Designing a minibinder for a Sphingobacterium carboxypeptidase-like regulatory domain

The binder covers a surface of strands and adjoining loops, where glycines and threonines lie among aliphatic and charged side chains. This surface belongs to a carboxypeptidase-like regulatory domain-containing protein from an unclassified Sphingobacterium. All structures and effects on binding here are computed, not measured.

Target sequence: MITPITKTVGKGLLLFSLMSMSAPVALAQSQIKISGKVSSSTGEPLAGVTVQIKGVKNGTVTDGAGNYQILARDIDVLIFSLVGKEKAEVQVNKKDHINLVLQESSSLIDEVVVVGYGTQKKK

Starting binder, a helical chain of 84 residues: SEDKKIELLKELFEEMLDNEDDPNFMKHFRIIQMMVSGSPKLKRELKEMFRKSGGKITQKMLKALKKHGLDKQVFFQFMTDLLQ

Predicted structure:
């Protein structure tokens, strides 16, 4: 029996090692190229959005047209992040094309605005 | 002083982006990375520059990195550290 390839993918995988070990290897071969476009709520393409596989320090970024490509498995979760935008998590779920709209991050904007007002108001 | 470091960060970052043909681009980029990794205040200032630009700085940076033959992994790691 092969030890899990990732060794410590997560706590839940210990349970799966008793039931089906062969499936993880087959699913790893089913990595798919996922592509798509990330846009703002106004429809503008967002460049430089980080697209990260949850739990892995690897990923990509959107280009100047808001397009990205990343290799991931159908069980992976993609995290889309950009400064000033609401972080989004999307399960791959066998989709090879994922388009996304990032919303403005009001909570982070409020914190930054308060700091900015503090310095500006003293002038 | 911290205010001097903030001014230096802004000047260096703006020069790096305005002079995308600069052969010292990577040197400046590495200095910026070191400055912000060592100072939460400088990191916040850089995040504010990105936010205020509404995406313009991001586009300029991707363009400049591409011109210097740097892959998207470099920008990905930079932005993920900044977003923390």
């Amino acid at each position: 029996m092969i030890t899990p390839i990732t060794k410590t993918v997560g706590k839940g995988l210990l349970l799966f090692s008793l039931m089906s070990m062969s499936a993880p290897v087959a699913l790893a071969q089913s990595q798919i190229k996922i592509s798509g476009k990330v846009s703002s709520s106004t429809g503008e393409p967002l460049a430089g959005v980080t697209v990260q596989i949850k739990g892995v320090k690897n990923g990509t970024v959107t280009d100047g047209a808001g397009n990205y490509q990343i290799l991931a498995r159908d069980i992976d979760v993609l995290i889309f992040s950009l400064v000033g935008k609401e972080k989004a998590e999307v399960q791959v779920n066998k989709k090879d094309h994922i388009n996304l709209v990032l919303q403005e991050s009001s909570s982070l904007i409020d914190e930054v605005v308060v700091v900015g007002y503090g310095t500006q108001k003293k002038k | 002083s911290e205010d001097k470091k903030i001014e230096l960060l802004k000047e260096l970052f703006e020069e790096m982006l305005d002079n995308e043909d600069d052969p010292n681009f990577m040197k400046h980029f590495r200095i910026i990375q070191m400055m912000v990794s060592g100072s939460p205040k400088l990191k916040r200032e850089l995040k504010e520059m990105f936010r205020k630009s509404g995406g313009k700085i991001t586009q300029k940076m991707l363009k400049a990195l591409k011109k210097h033959g740097l892959d998207k992994q470099v920008f990905f790691q930079f932005m993920t550290d900044l977003l923390q």

Each step alters the template, the best design so far. Target residues are labelled as such; all others are the binder's.

1. The starting binder has no reliable placement, so its contacts are unknown. In which direction do K47->G and R51->Q in helix 3, with F76->Y in helix 5, push predicted binding? Prediction: Downward. The variant also lacks a reliable placement, so contacts cannot explain the result. The template stays.

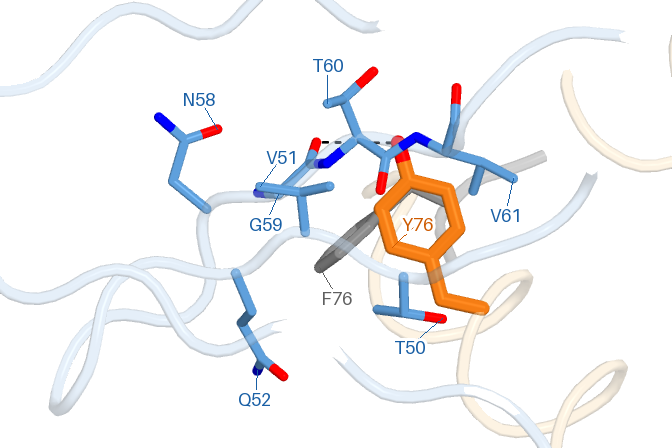
F76->Y near target T50, Q52 and V61, with the old side chain gray, the new one orange and target residues blue. Dashes in these pictures mark polar contacts in a single prediction; the text goes by what most predictions agree on, which may be fewer bonds.

2. M79 in helix 5 likewise has no assignable partner. Is the M79->A variant modelled as tighter or looser than the template? Prediction: Looser. Its placement remains uncertain, leaving the cause open, and methionine stays.

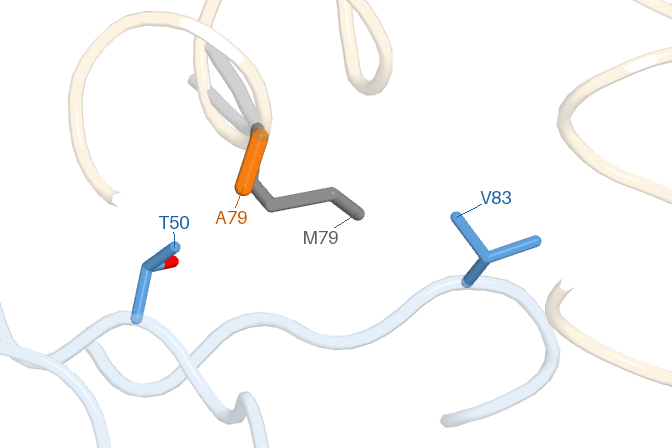
M79->A near target T50 and V83.

3. The contacts of L62 in helix 4 are also unknown. Would you expect L62->F to push affinity up or down? Prediction: Up, by a lot. The binder now takes a defined position, with F62 against target V61. The broad ring probably supplies a hydrophobic contact that leucine cannot match. This becomes the template.

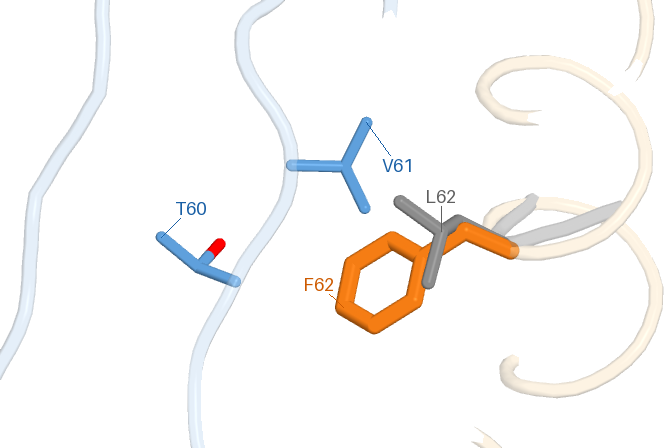
L62->F, with the binders overlaid, near target T60 and V61.

4. In helix 5, F75 rests on target V61, F76 covers target T50, Q52 and K57 through T60, and Q77 grazes target K57. What consequence do F75->Y, F76->V and Q77->E have for computed binding? Prediction: It becomes much weaker. The defined placement disappears. Valine may be too small to replace the F76 ring, though no substitution is isolated. None is kept.

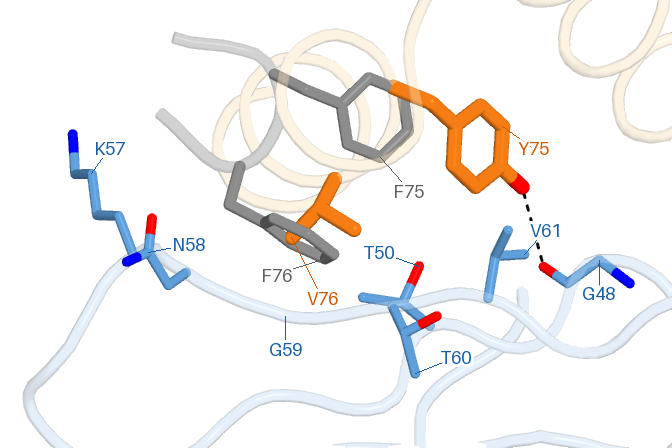
F76->V and F75->Y near target G48, T50, G59 and V61.

5. H28 in helix 2 and F50 in helix 3 make no lasting target contact, while T80 in helix 5 brushes target Q52 and K57. Which way do H28->W, F50->L and T80->F push predicted binding? Prediction: Upward. F80 lies against target Q52 and K57, L50 meets target V83, and W28 has no steady partner. The binder shifts, trading several contacts for backbone hydrogen bonds from G54 to target K85 and from G55 to target V83, plus T58 packing against target L82. Added nonpolar contact plausibly helps. All three substitutions carry forward.

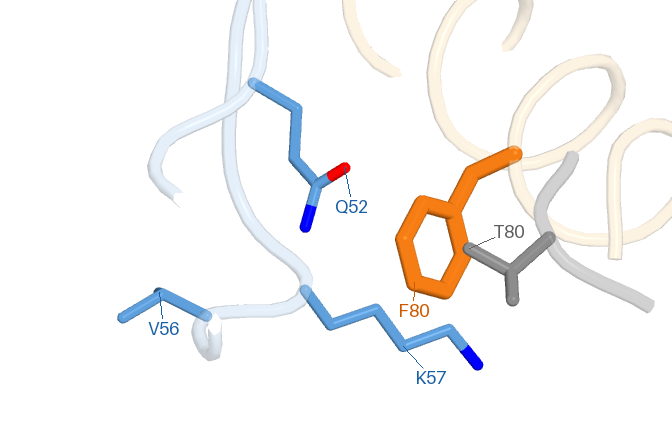
T80->F near target Q52, V56 and K57.

6. Q59 in helix 4 touches target L46 and hydrogen-bonds to the backbone of target A47. Is the Q59->I variant expected to bind more tightly or loosely than the template? Prediction: More loosely. Isoleucine contacts target A47, G48 and D63, but its side chain cannot hydrogen-bond, which likely explains the loss. Glutamine stays.

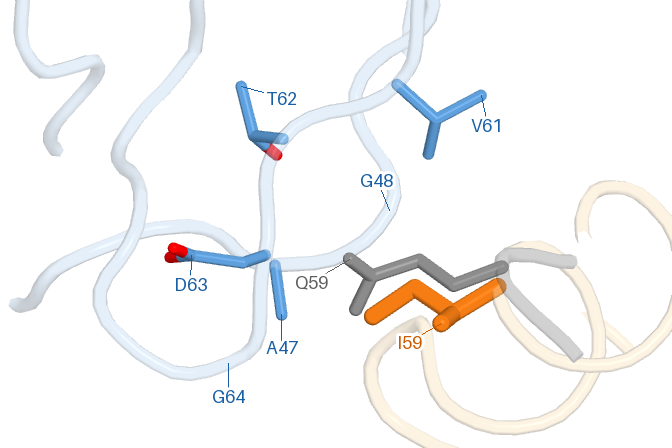
Q59->I, with the binders overlaid, near target A47, G48 and D63.

7. Q33 in helix 2 has no steady target partner, F75 touches target G48 and V61, and Q77 meets target K57. Do you think Q33->E, F75->Y and Q77->N move modelled affinity up or down? Prediction: Up, substantially. Y75 keeps target V61, N77 keeps target K57, and E33 makes no lasting contact. T58 gains a hydrogen bond to the backbone of target V83 as G55 loses its own, while Q59 reaches target L82 and F80 reaches target V56. The edited positions explain little directly, so better overall seating may be responsible. All three enter the template.

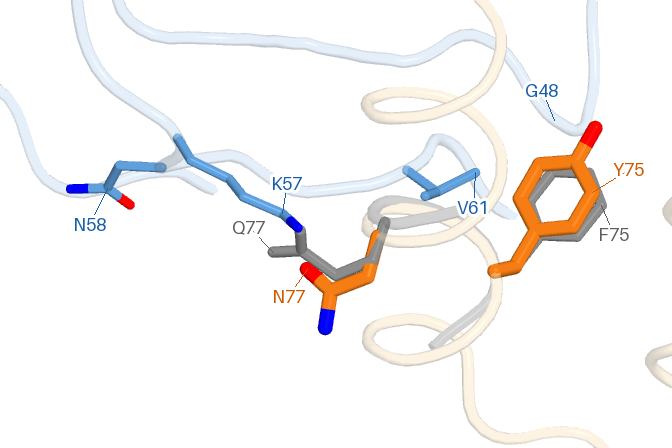
F75->Y and Q77->N near target G48, K57, N58 and V61.

8. Q59 engages target L46, A47 and L82, F76 spans target T50, Q52 and K57 through V61, and L83 in helix 5 skims target S81 and V83. What do Q59->W, F76->T and L83->Q do to predicted binding? Prediction: They weaken it greatly. No reliable placement remains. Losing the glutamine's hydrogen bond and losing the F76 ring could each contribute. The template stands.

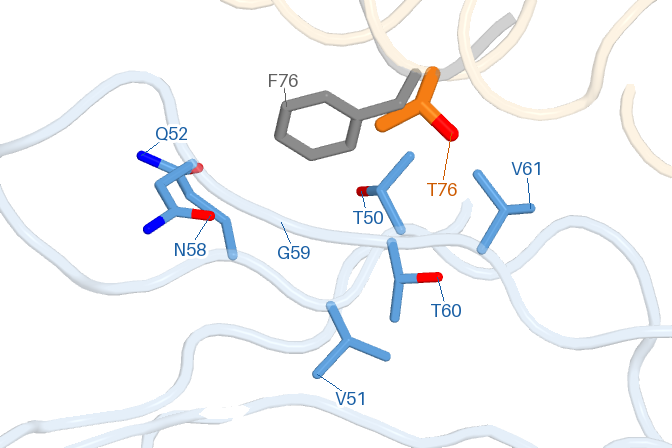
F76->T, with the binders overlaid, near target T50, Q52, G59 and V61.

9. L50 touches target V83, F80 covers target Q52, V56 and K57, and L83 grazes target S81 and V83. In which direction do L50->M, F80->Y and L83->W push computed binding? Prediction: Sharply downward. M50 and W83 both contact target V83, but Y80 loses target V56. The T58 hydrogen bond and the contact of Q59 with target L82 also disappear. Extra bulk may unseat the binder from this loop. The set is dropped.

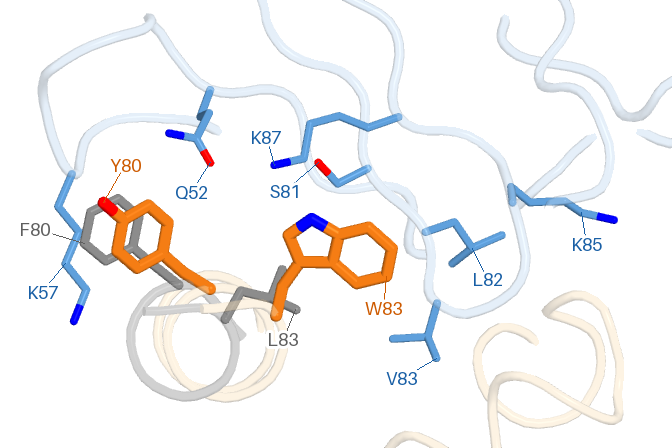
F80->Y and L83->W near target Q52, K57, S81 and V83.

10. F80 lies across target Q52, V56 and K57. Is the F80->N variant a tighter or looser predicted binder than the template? Prediction: Far looser. Asparagine only brushes target Q52 and K57. Despite some gains elsewhere, target K57 loses its contact with N77 and its salt bridge with D81, and the T58 hydrogen bond goes. The ring probably supports the lysine's hydrocarbon stem in a way a short amide cannot. F80 stays.

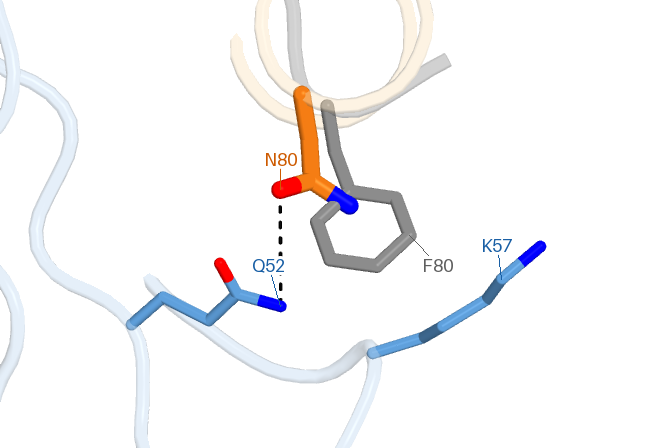
F80->N, with the binders overlaid, near target Q52 and K57.

11. The backbone of loop residue G54 hydrogen-bonds to target K85, F62 covers target A47, G48 and V61, and D81 in helix 5 pairs with target K57. Would you expect G54->N, F62->H and D81->P to raise or lower affinity? Prediction: Lower it, severely. The binder's position becomes uncertain. Proline removes the charge and may distort the helix, histidine is more polar than phenylalanine, and asparagine may alter the loop. These effects cannot be separated, and none of the substitutions is kept.

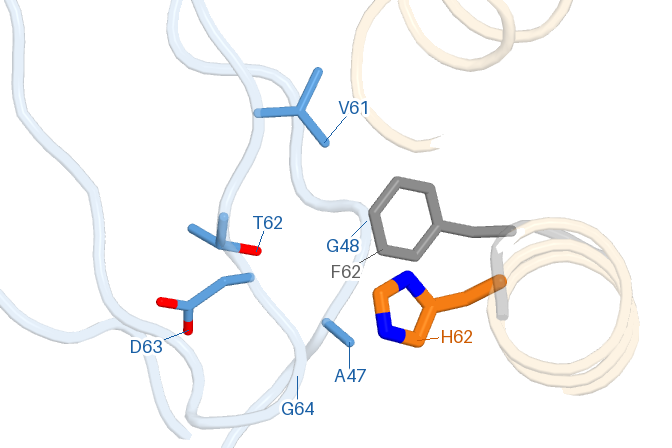
F62->H, with the binders overlaid, near target A47, G48 and V61.

12. F76 spans target T50, Q52 and K57 through V61, F80 meets target Q52, V56 and K57, and L83 skims target S81 and V83. What consequence do F76->L, F80->M and L83->A have for modelled binding? Prediction: It becomes much weaker. L76 retains only target T50, G59 and V61, M80 only target Q52, and A83 nothing steady. The D81 salt bridge also goes. Aliphatic side chains seem to cover this surface less well than flat rings. The template is unchanged.

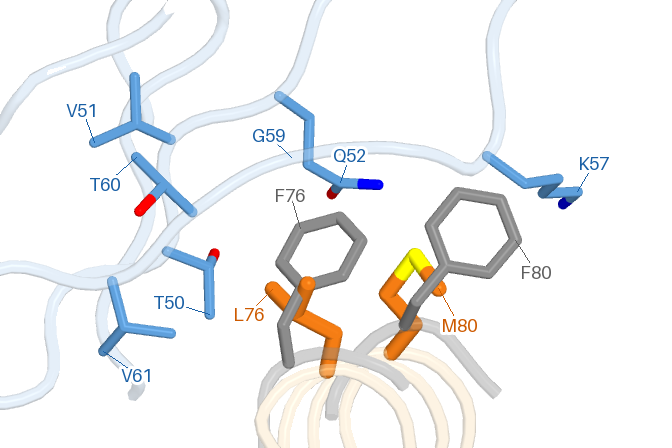
F76->L and F80->M near target T50, Q52, K57 and V61.

13. R51 rests on target V83 and G84, K63 in helix 4 on target A47, and F76 on the patch around target T50 and G59. Which way do R51->E, K63->R and F76->W push predicted binding? Prediction: Steeply downward. The binder has no dependable placement. Tryptophan may fit poorly where phenylalanine sits, though the charge reversal at position 51 could also matter. All three are discarded.

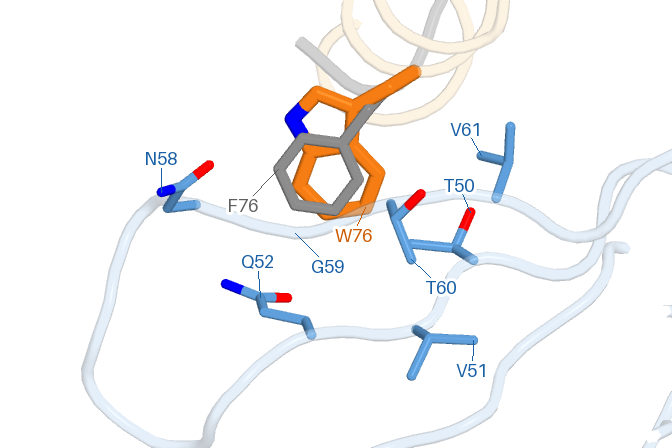
F76->W near target T50, Q52, G59 and V61.

14. M16 in helix 1 has no lasting target contact, T58 engages target L82 and the backbone of target V83, and F80 covers target Q52, V56 and K57. With M16->L, T58->A and F80->N, is computed binding tighter or looser? Prediction: Much looser. L16 has no steady partner, A58 merely grazes target L82, and N80 hardly reaches target Q52 and K57. F80->N alone causes a large predicted loss in step 10, so the cost of removing the threonine hydroxyl is unclear. The template stays.

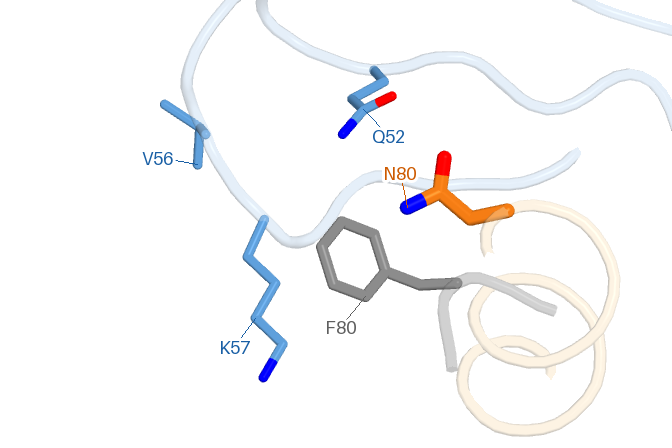
F80->N near target Q52, V56 and K57.

15. G54 hydrogen-bonds to target K85, D81 pairs with target K57, and L83 brushes target S81 and V83. In your view, do G54->V, D81->E and L83->Y move predicted affinity up or down? Prediction: Down, by a wide margin. E81 keeps the salt bridge and Y83 meets target V83, but V54 loses the hydrogen bond and only skims target V83. The binder shifts, separating T58 from target L82 and V83, and Q59 from target L46. A branched residue may suit the binder's loop poorly, or tyrosine may crowd the target's. Nothing carries forward.

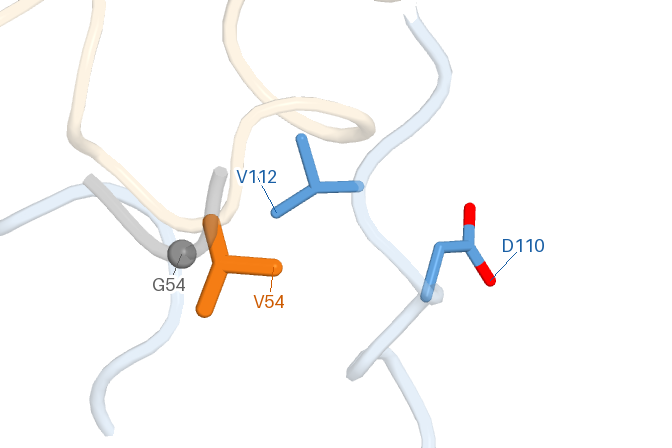
G54->V, with the binders overlaid, near target D110 and V112.

16. F62 covers target A47, G48 and V61, F80 covers target Q52, V56 and K57, and D81 pairs with target K57. How do F62->Y, F80->Y and D81->N affect modelled binding? Prediction: It becomes weaker. Y62 keeps the same partners, Y80 again loses target V56, and N81 replaces the salt bridge with a hydrogen bond. Reduced packing and the missing charge are both plausible causes. The template stands.

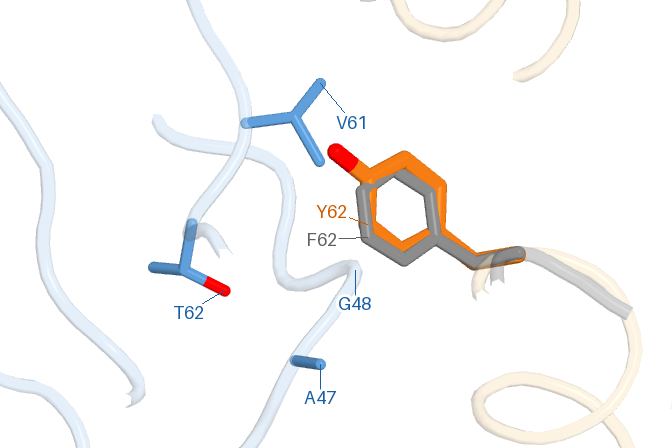
F62->Y near target A47, G48, V61 and T62.

The best design comes from step 7 and is predicted to bind far better than the start. It carries H28->W, Q33->E, F50->L, L62->F, F75->Y, Q77->N and T80->F.

Final sequence: SEDKKIELLKELFEEMLDNEDDPNFMKWFRIIEMMVSGSPKLKRELKEMLRKSGGKITQKMFKALKKHGLDKQVYFNFMFDLLQ

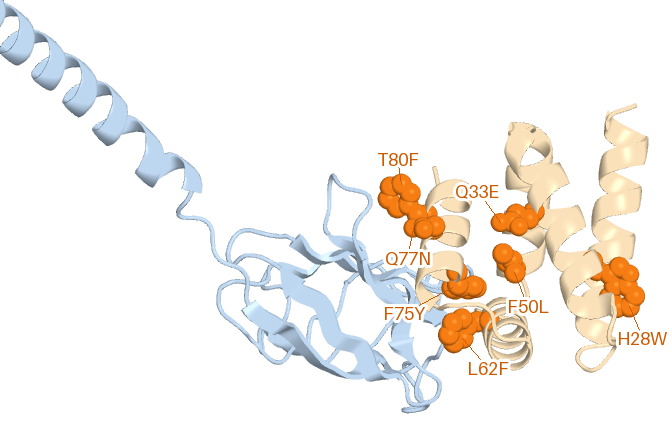
The final complex, with the target pale blue, the binder pale orange and side chains that differ from the start as orange spheres.

The predictions favor phenylalanine at the heart of this interface: F62 on target A47, G48 and V61, F76 across the strands around target T50 and G59, and F80 on target Q52, V56 and K57. Flat rings probably suit the surface left open by the target's glycines. Single substitutions support F62 and F80, whereas the case for F76 rests on its contacts and on combined changes.

Around these rings, the favored design offers hydrogen bonds from Q59 and T58 to the backbone of target A47 and V83 respectively, a glycine at 54 beside target K85, and an acidic D81 for target K57. L50 and R51 cover target V83, M79 covers target T50, and Y75 and N77 meet target V61 and K57.

The predictions argue against a short polar residue at 80, isoleucine at 59 and alanine at 79. With less certainty, because other substitutions accompany them, they also disfavor replacing F76 or G54, placing tyrosine at 80, removing the charge at 81 and adding a large aromatic residue at 83.